# Fitting a nanobody to putative allophanate hydrolase subunit 1

The surface this nanobody covers on its target, putative allophanate hydrolase subunit 1 from Escherichia coli, spans several largely hydrophobic strands, a helical stretch bearing leucines and arginines, and the neighbouring loops. All structures and outcomes here are computed, and none has been tested in the laboratory.

Target sequence: MQRARCYLIGETAVVLELEPPVTLASQKRIWRLAQRLVDMPNVVEAIPGMNNITVIYVILSRWRWMP

Starting nanobody: QVQLQESGGGLVQPGGSLRLSCAASGFTFSDYIMYWVRQAPEKGLEWVSTISDDGNTIYYKDSVKGRFTVSRDNAKNTLYLQMNSLKPEDAAQYYCAKLKFYYDYDDDYVGLDDYRGQGTQVTVSS

Computed backbone of the complex, before any changes:
């Protein structure tokens, strides 16, 4: 089920934006999710923000090589 | 079933034009960022262009700016790439692809949904 918005901000950068409101719990969630994102294949950097994460990724010949 | 079916490739002379189409089904097309990538023989996959879910934000690889135009028609679930002033270096298998990062609040799970079609061949020769 889709609960967050994903939108484009650069050639290889997107933002994953969570549902408001911004709370301490949601900020802790943002930090945890950024750590998980940076561990994914093709993700170079995941930068936590207020209620969003900026994801820098690379496009490879096998963009999604894992099931 | 998620499907992305590219079409419109072919043989064209340098300076010529082609219009690629990518027909999408099996998912909510208007929710996804779409992009074009290409691959020439014995080369890696090369990004060409990306277009936002609503079509209002577009990026191009520098070498195709001014020659290629990406667009989408969310009512027809179709992505397009208009290629003008084609050069031999543009010859490649062209793929459309969809991209979405998502978060599942119930499972506290973040994922990446990234999928590409089978491609359409563009050949540029005199």
């Amino acid at each position: 089920m889709q609960r967050a918005r994903c939108y484009l901000i650069g050639e290889t950068a997107v933002v994953l934006e969570l549902e408001p409101p911004v709370t301490l719990a949601s900020q802790k969630r943002i930090w945890r999710l950024a750590q998980r994102l940076v561990d994914m294949p093709n993700v170079v950097e995941a930068i936590p923000g207020m209620n969003n994460i900026t994801v820098i990724y690379v496009i490879l010949s096998r963009w999604r090589w894992m099931p | 079933q998620v499907q992305l079916q590219e079409s419109g490739g072919g043989l064209v002379q340098p300076g010529g034009s082609l219009r690629l189409s990518c027909a999408a089904s099996g998912f909510t097309f208007s929710d996804y960022i779409m992009y074009w990538v290409r691959q020439a023989p014995e080369k890696g996959l090369e990004w060409v262009s990306t277009i936002s879910d609503d079509g209002n934000t577009i990026y191009y690889k520098d070498s195709v700016k001014g020659r290629f135009t990406v667009s989408r028609d969310n009512a027809k679930n179709t992505l397009y790439l208009q290629m003008n002033s084609l050069k031999p270096e543009d010859a490649a298998q062209y793929y459309c692809a969809k991209l979405k990062f998502y978060y599942d609040y119930d499972d506290d799970y973040v994922g990446l949904d990234d999928y590409r079609g089978q491609g359409t061949q563009v050949t540029v020769s005199s």

Residues are numbered sequentially along each chain shown, not by an antibody scheme. Each candidate makes one mutation in the working design, the best nanobody so far, and replaces it only by coming out ahead in the prediction.

## Y35D

What happens when aspartate replaces tyrosine at position 35 in CDR1?

Predicted affinity decreases, and Y35 stays. The tyrosine rests against the target's I59, whereas the aspartate candidate cannot be placed reliably. A short, charged side chain is probably a poor partner for isoleucine.

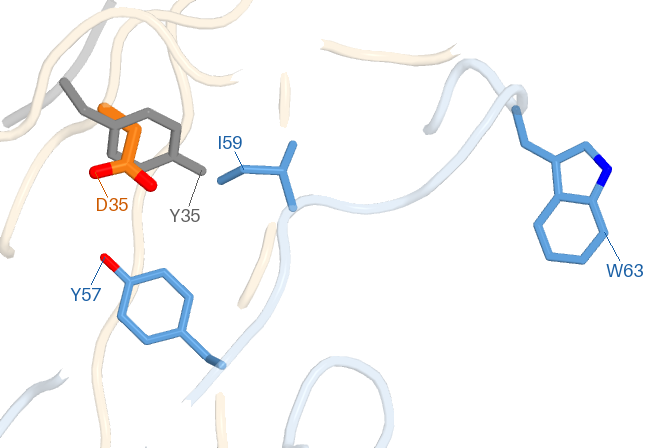
Y35D, with the old side chain in gray, the new one in orange and target residues Y57, I59 and W63 in blue. In every panel, a dashed line is a polar contact in that particular model; the text counts only contacts that most of the models share.

## L112I

Does it matter if CDR3's L112 becomes its isomer, isoleucine?

The candidate is predicted to bind more tightly and becomes the working design. Leucine only grazes the target's M40, while isoleucine packs against L37, M40 and Y57, suggesting that branching nearer the backbone fits this hydrophobic patch better. The nanobody also shifts, gaining and losing contacts elsewhere, so the benefit may not be wholly local.

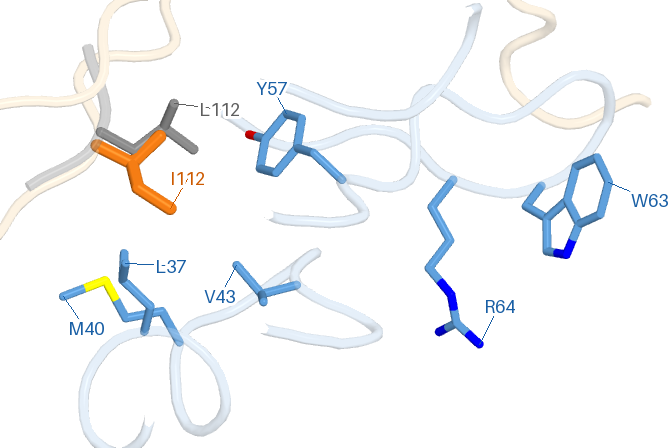
L112I with target residues including L37, M40 and Y57.

## I33E

How does glutamate fare in place of CDR1's I33?

It comes out far behind in the prediction and is dropped. Isoleucine lies against the target's strand residues L8 and V14; with glutamate, no dependable binding arrangement emerges. Burying a charge against these nonpolar side chains would likely cost hydration with little in return.

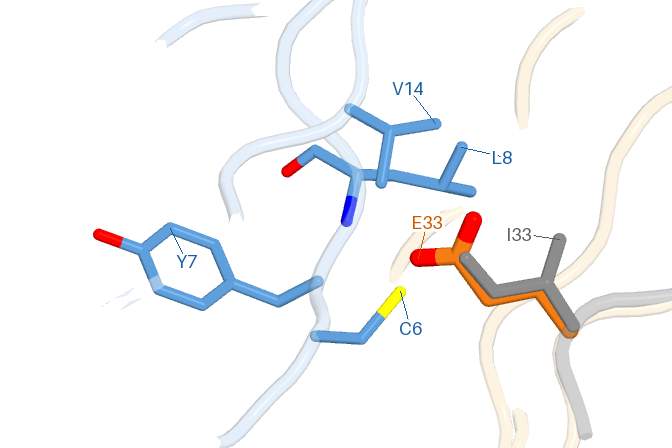
I33E laid onto the earlier design's pose, with target residues C6, Y7, L8 and V14.

## Y105Q

What follows from exchanging CDR3's Y105 for glutamine?

The result is a poorer predicted binder, so tyrosine remains. In the working design it leans on M1 and R3 at the start of the target chain. Glutamine keeps no consistent contact, perhaps because it lacks the ring's broad packing surface.

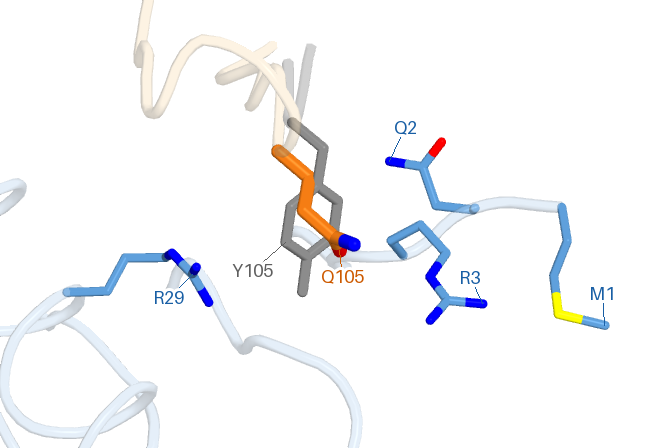
Y105Q with target residues M1, Q2, R3 and R29.

## D53Q

What does glutamine do in place of D53 in CDR2?

Predicted affinity increases, and D53Q is carried forward. Aspartate scarcely reaches the target's C6, but glutamine forms a hydrogen bond with that residue's backbone. Its extra length and its amide, which can donate hydrogen bonds as well as accept them, plausibly make this possible.

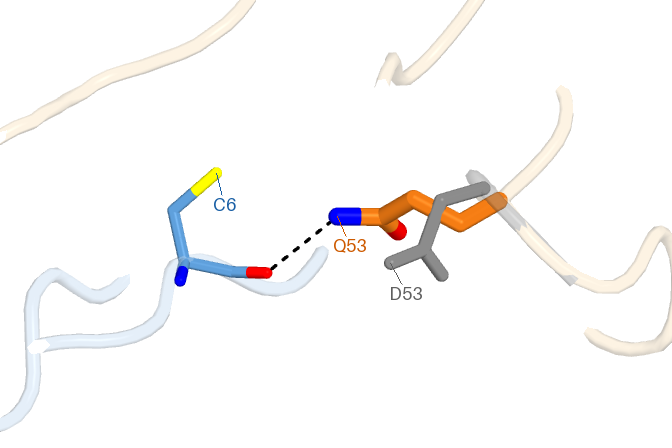
D53Q with the target's C6.

## F101L

How does the design respond when CDR3's F101 becomes leucine?

This candidate comes out ahead in the prediction and takes over as the working design. Both side chains touch the target's C6, V14 and V55. Leucine gives up L37 and Y57 but picks up L16, and the binder's neighbouring K100 now meets C6. The smaller, more flexible side chain may settle more comfortably against the strands.

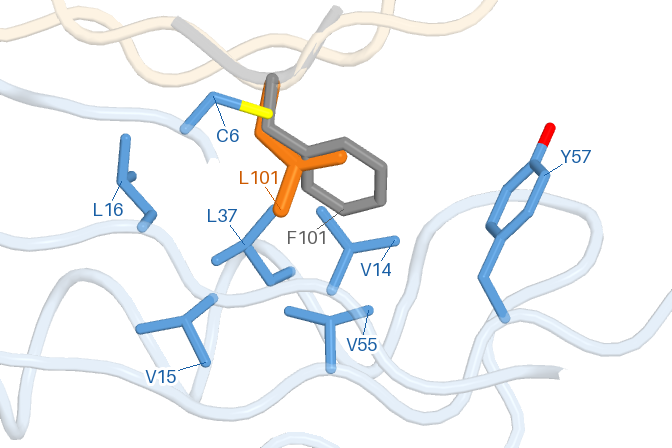
F101L with target residues including C6, V14, L16 and V55.

## D114L

What if leucine takes the place of D114 in CDR3?

Predicted affinity decreases sharply, so aspartate is retained. D114 packs against the target's Y57 and hydrogen-bonds to it. Leucine instead meets W63 and W65 in a shifted complex, where the binder's I33 loses the target's Y7 and V14. The binder's Y35 gains a hydrogen bond to Y57, but this apparently does not compensate.

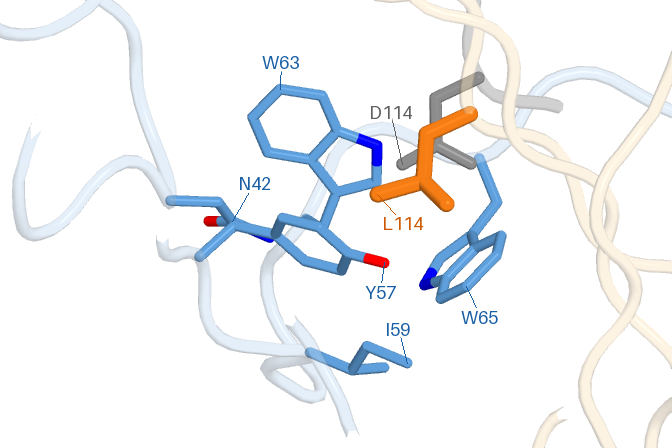
D114L with target residues including Y57, W63 and W65.

## I33W

What is the effect of tryptophan at CDR1 position 33?

The candidate is a far poorer predicted binder and is set aside. I33 fits against the target's Y7, L8 and V14, while the tryptophan version finds no convincing placement. Taken with I33E, this suggests that the site needs modest size as well as nonpolar character.

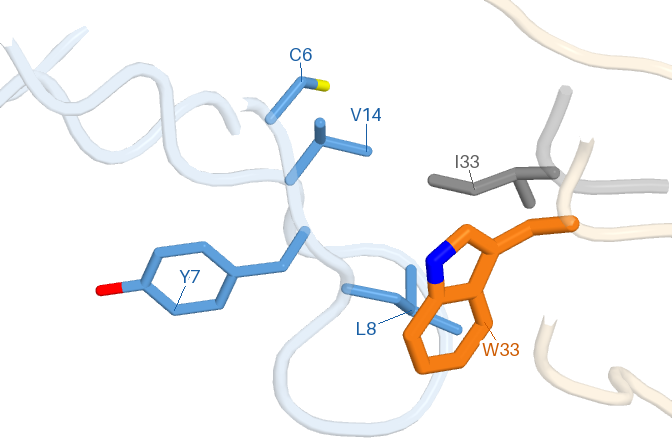
I33W with target residues C6, Y7, L8 and V14.

## D114M

How does flexible methionine compare with aspartate at CDR3 position 114?

This version is predicted to bind much more weakly, and D114 stays. Methionine trades the hydrogen bond to the target's Y57 for packing against I59, W63 and W65. As with leucine, the nanobody moves and its I33 loses the target's Y7 and V14. Both results suggest that aspartate's polar contact helps hold the binder in position.

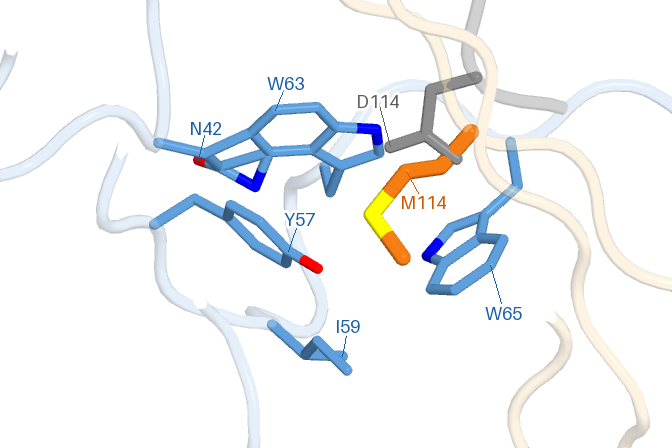
D114M with target residues including Y57, I59, W63 and W65.

## Y59F

What comes of removing the hydroxyl from CDR2's Y59?

Predicted affinity is essentially unchanged, and the working design keeps tyrosine. Phenylalanine covers the same target residues, L8, I9, G10 and E11, without the hydrogen bond to the backbone of I9. The ring therefore seems to supply most of this position's value.

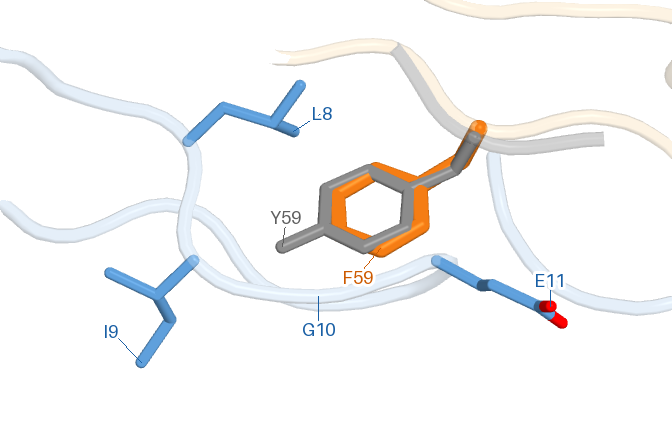
Y59F with target residues L8, I9, G10 and E11.

## K100M

Suppose CDR3's K100 becomes uncharged methionine: what changes?

The candidate falls far behind in the prediction and is not kept. Lysine touches the target's C6, whereas methionine has no lasting partner. The nanobody shifts and, despite some new contacts elsewhere, its L101 loses the target's V14 and V55. Lysine may matter partly by keeping its neighbour in place.

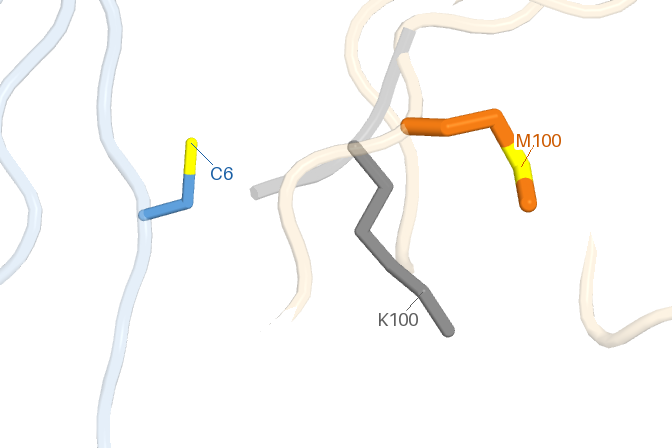
K100M with the target's C6.

## Y103E

How does glutamate serve in place of Y103 in CDR3?

It makes a much poorer predicted binder, so Y103 stands. Tyrosine packs against the target's L18, R29 and L33 and hydrogen-bonds to R29; the glutamate candidate has no trustworthy modelled position. Although glutamate could in principle pair with arginine, it probably cannot replace a ring against the leucines.

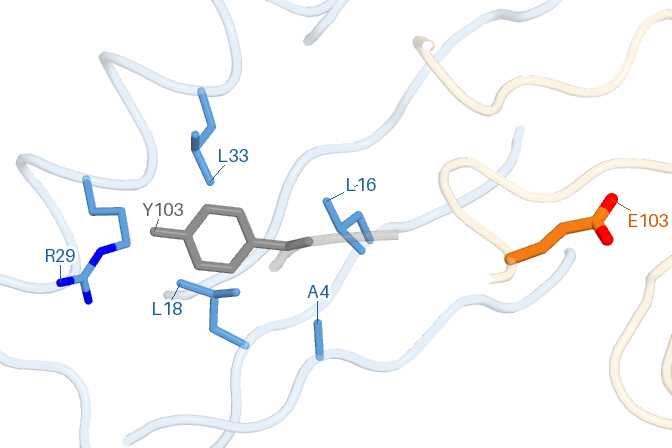
Y103E laid onto the earlier design's pose, with target residues including L18, R29 and L33.

## L99V

What does shortening CDR3's L99 to valine do?

Predicted affinity decreases greatly, and leucine is kept. Both residues touch the target's Y57, and the valine candidate even adds contacts elsewhere. The contacts do not explain this result.

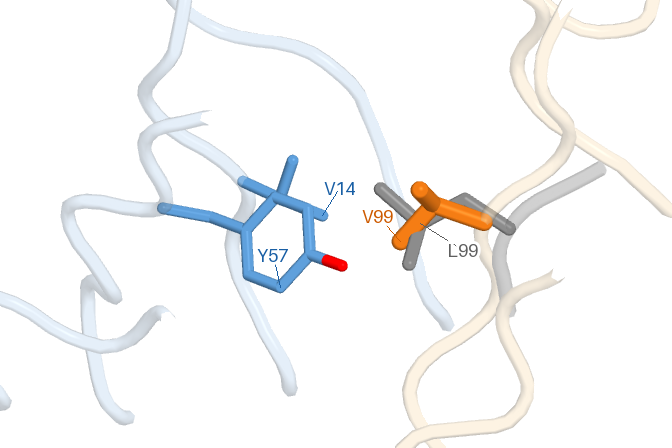
L99V with target residues V14 and Y57.

## I112E

Where does a candidate with glutamate at CDR3 position 112 stand?

It comes out far behind in the prediction, leaving I112 in place. Isoleucine sits against the target's L37, M40 and Y57, while with glutamate the arrangement of the complex is uncertain. This largely nonpolar patch probably offers a carboxylate too little to offset losing its water.

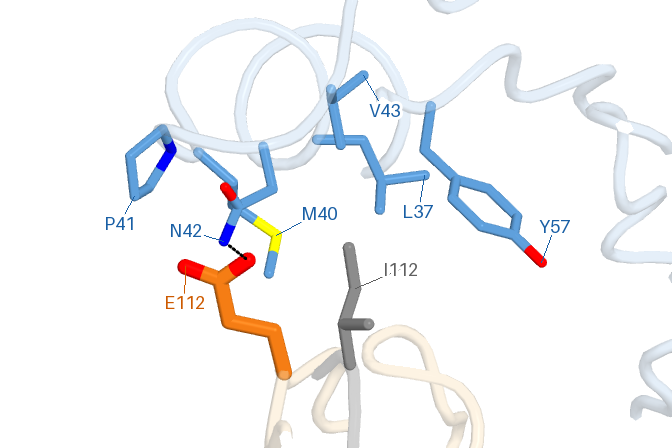
I112E with target residues including L37, M40 and Y57.

## Y103G

What happens when glycine replaces CDR3's Y103?

The nanobody is predicted to bind far more weakly, and the mutation is discarded. Tyrosine's contacts with the target's L18, R29 and L33 disappear, and glycine makes no stable ones. The binder also shifts, its K100 losing the target's C6 and its L101 losing L16. As with Y103E, the missing ring is a likely cause, and glycine may also loosen the loop.

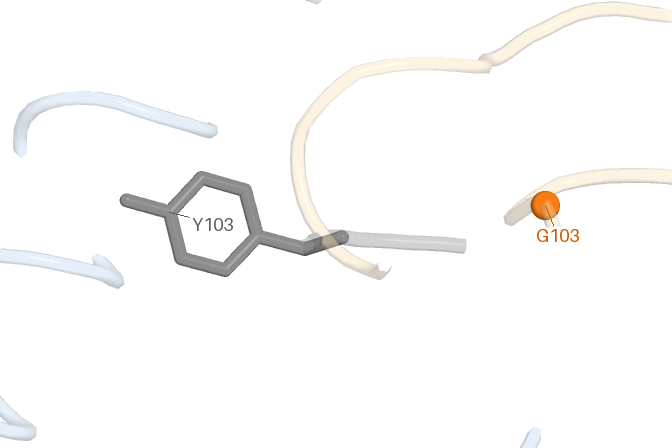
Y103G, with the old binder laid onto the new pose and no target residue near enough to draw.

## Y35K

How does lysine compare with tyrosine at CDR1 position 35?

Predicted affinity decreases steeply, so tyrosine remains. Y35 packs against the target's I59, but lysine only brushes Y57 and I59, and the binder's K100 loses its contact with C6. Since aspartate also falls behind here, the position appears to prefer an uncharged packing surface to a charge of either sign.

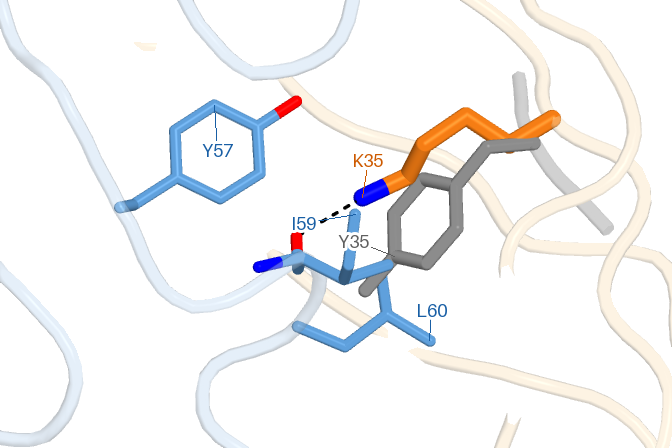
Y35K with target residues Y57, I59 and L60.

## L112I, D53Q and F101L together

The best design in the series carries these three mutations and is predicted to bind far more tightly than the start. Confidence in its modelled interface is moderate.

Final nanobody: QVQLQESGGGLVQPGGSLRLSCAASGFTFSDYIMYWVRQAPEKGLEWVSTISQDGNTIYYKDSVKGRFTVSRDNAKNTLYLQMNSLKPEDAAQYYCAKLKLYYDYDDDYVGIDDYRGQGTQVTVSS

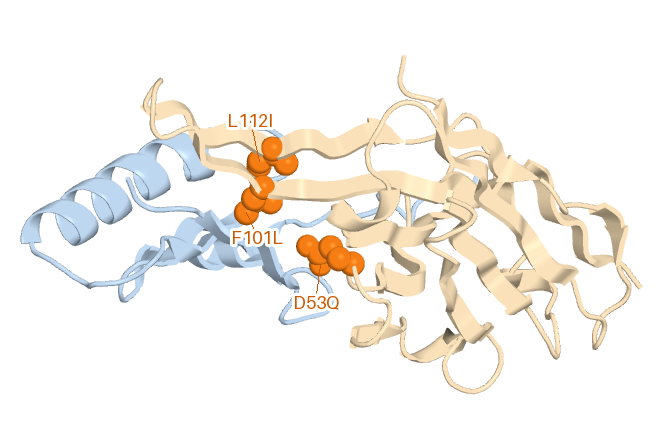
The whole final complex, with the target in pale blue, the binder in pale orange and side chains that differ from the start as orange spheres.

## What this target wants from a binder

The predictions favor medium-sized aliphatic side chains against the target's strands and the adjoining helix: isoleucine at binder positions 33 and 112, and leucine at 99 and 101. Exact shape matters, since even conservative exchanges alter predicted affinity. They also favor tyrosine over the replacements tried at 35, 103 and 105, facing the target's I59, its L18, R29 and L33 patch, and the start of its chain, respectively. At binder position 59, tyrosine and phenylalanine do about equally well.

Among the binder's polar residues, the predictions favor Q53 reaching the backbone of the target's C6, K100 resting against the same residue, and D114 hydrogen-bonding to Y57. In the final model, the binder's D108 also forms salt bridges with the target's R32 and R36, and its V110 packs against the helix, though no candidate tests either position.

The changes to avoid, on these predictions, are charges at binder positions 33, 35, 103 and 112, a bulky ring at 33, smaller side chains at 99 and 103, and hydrophobic replacements for K100 or D114.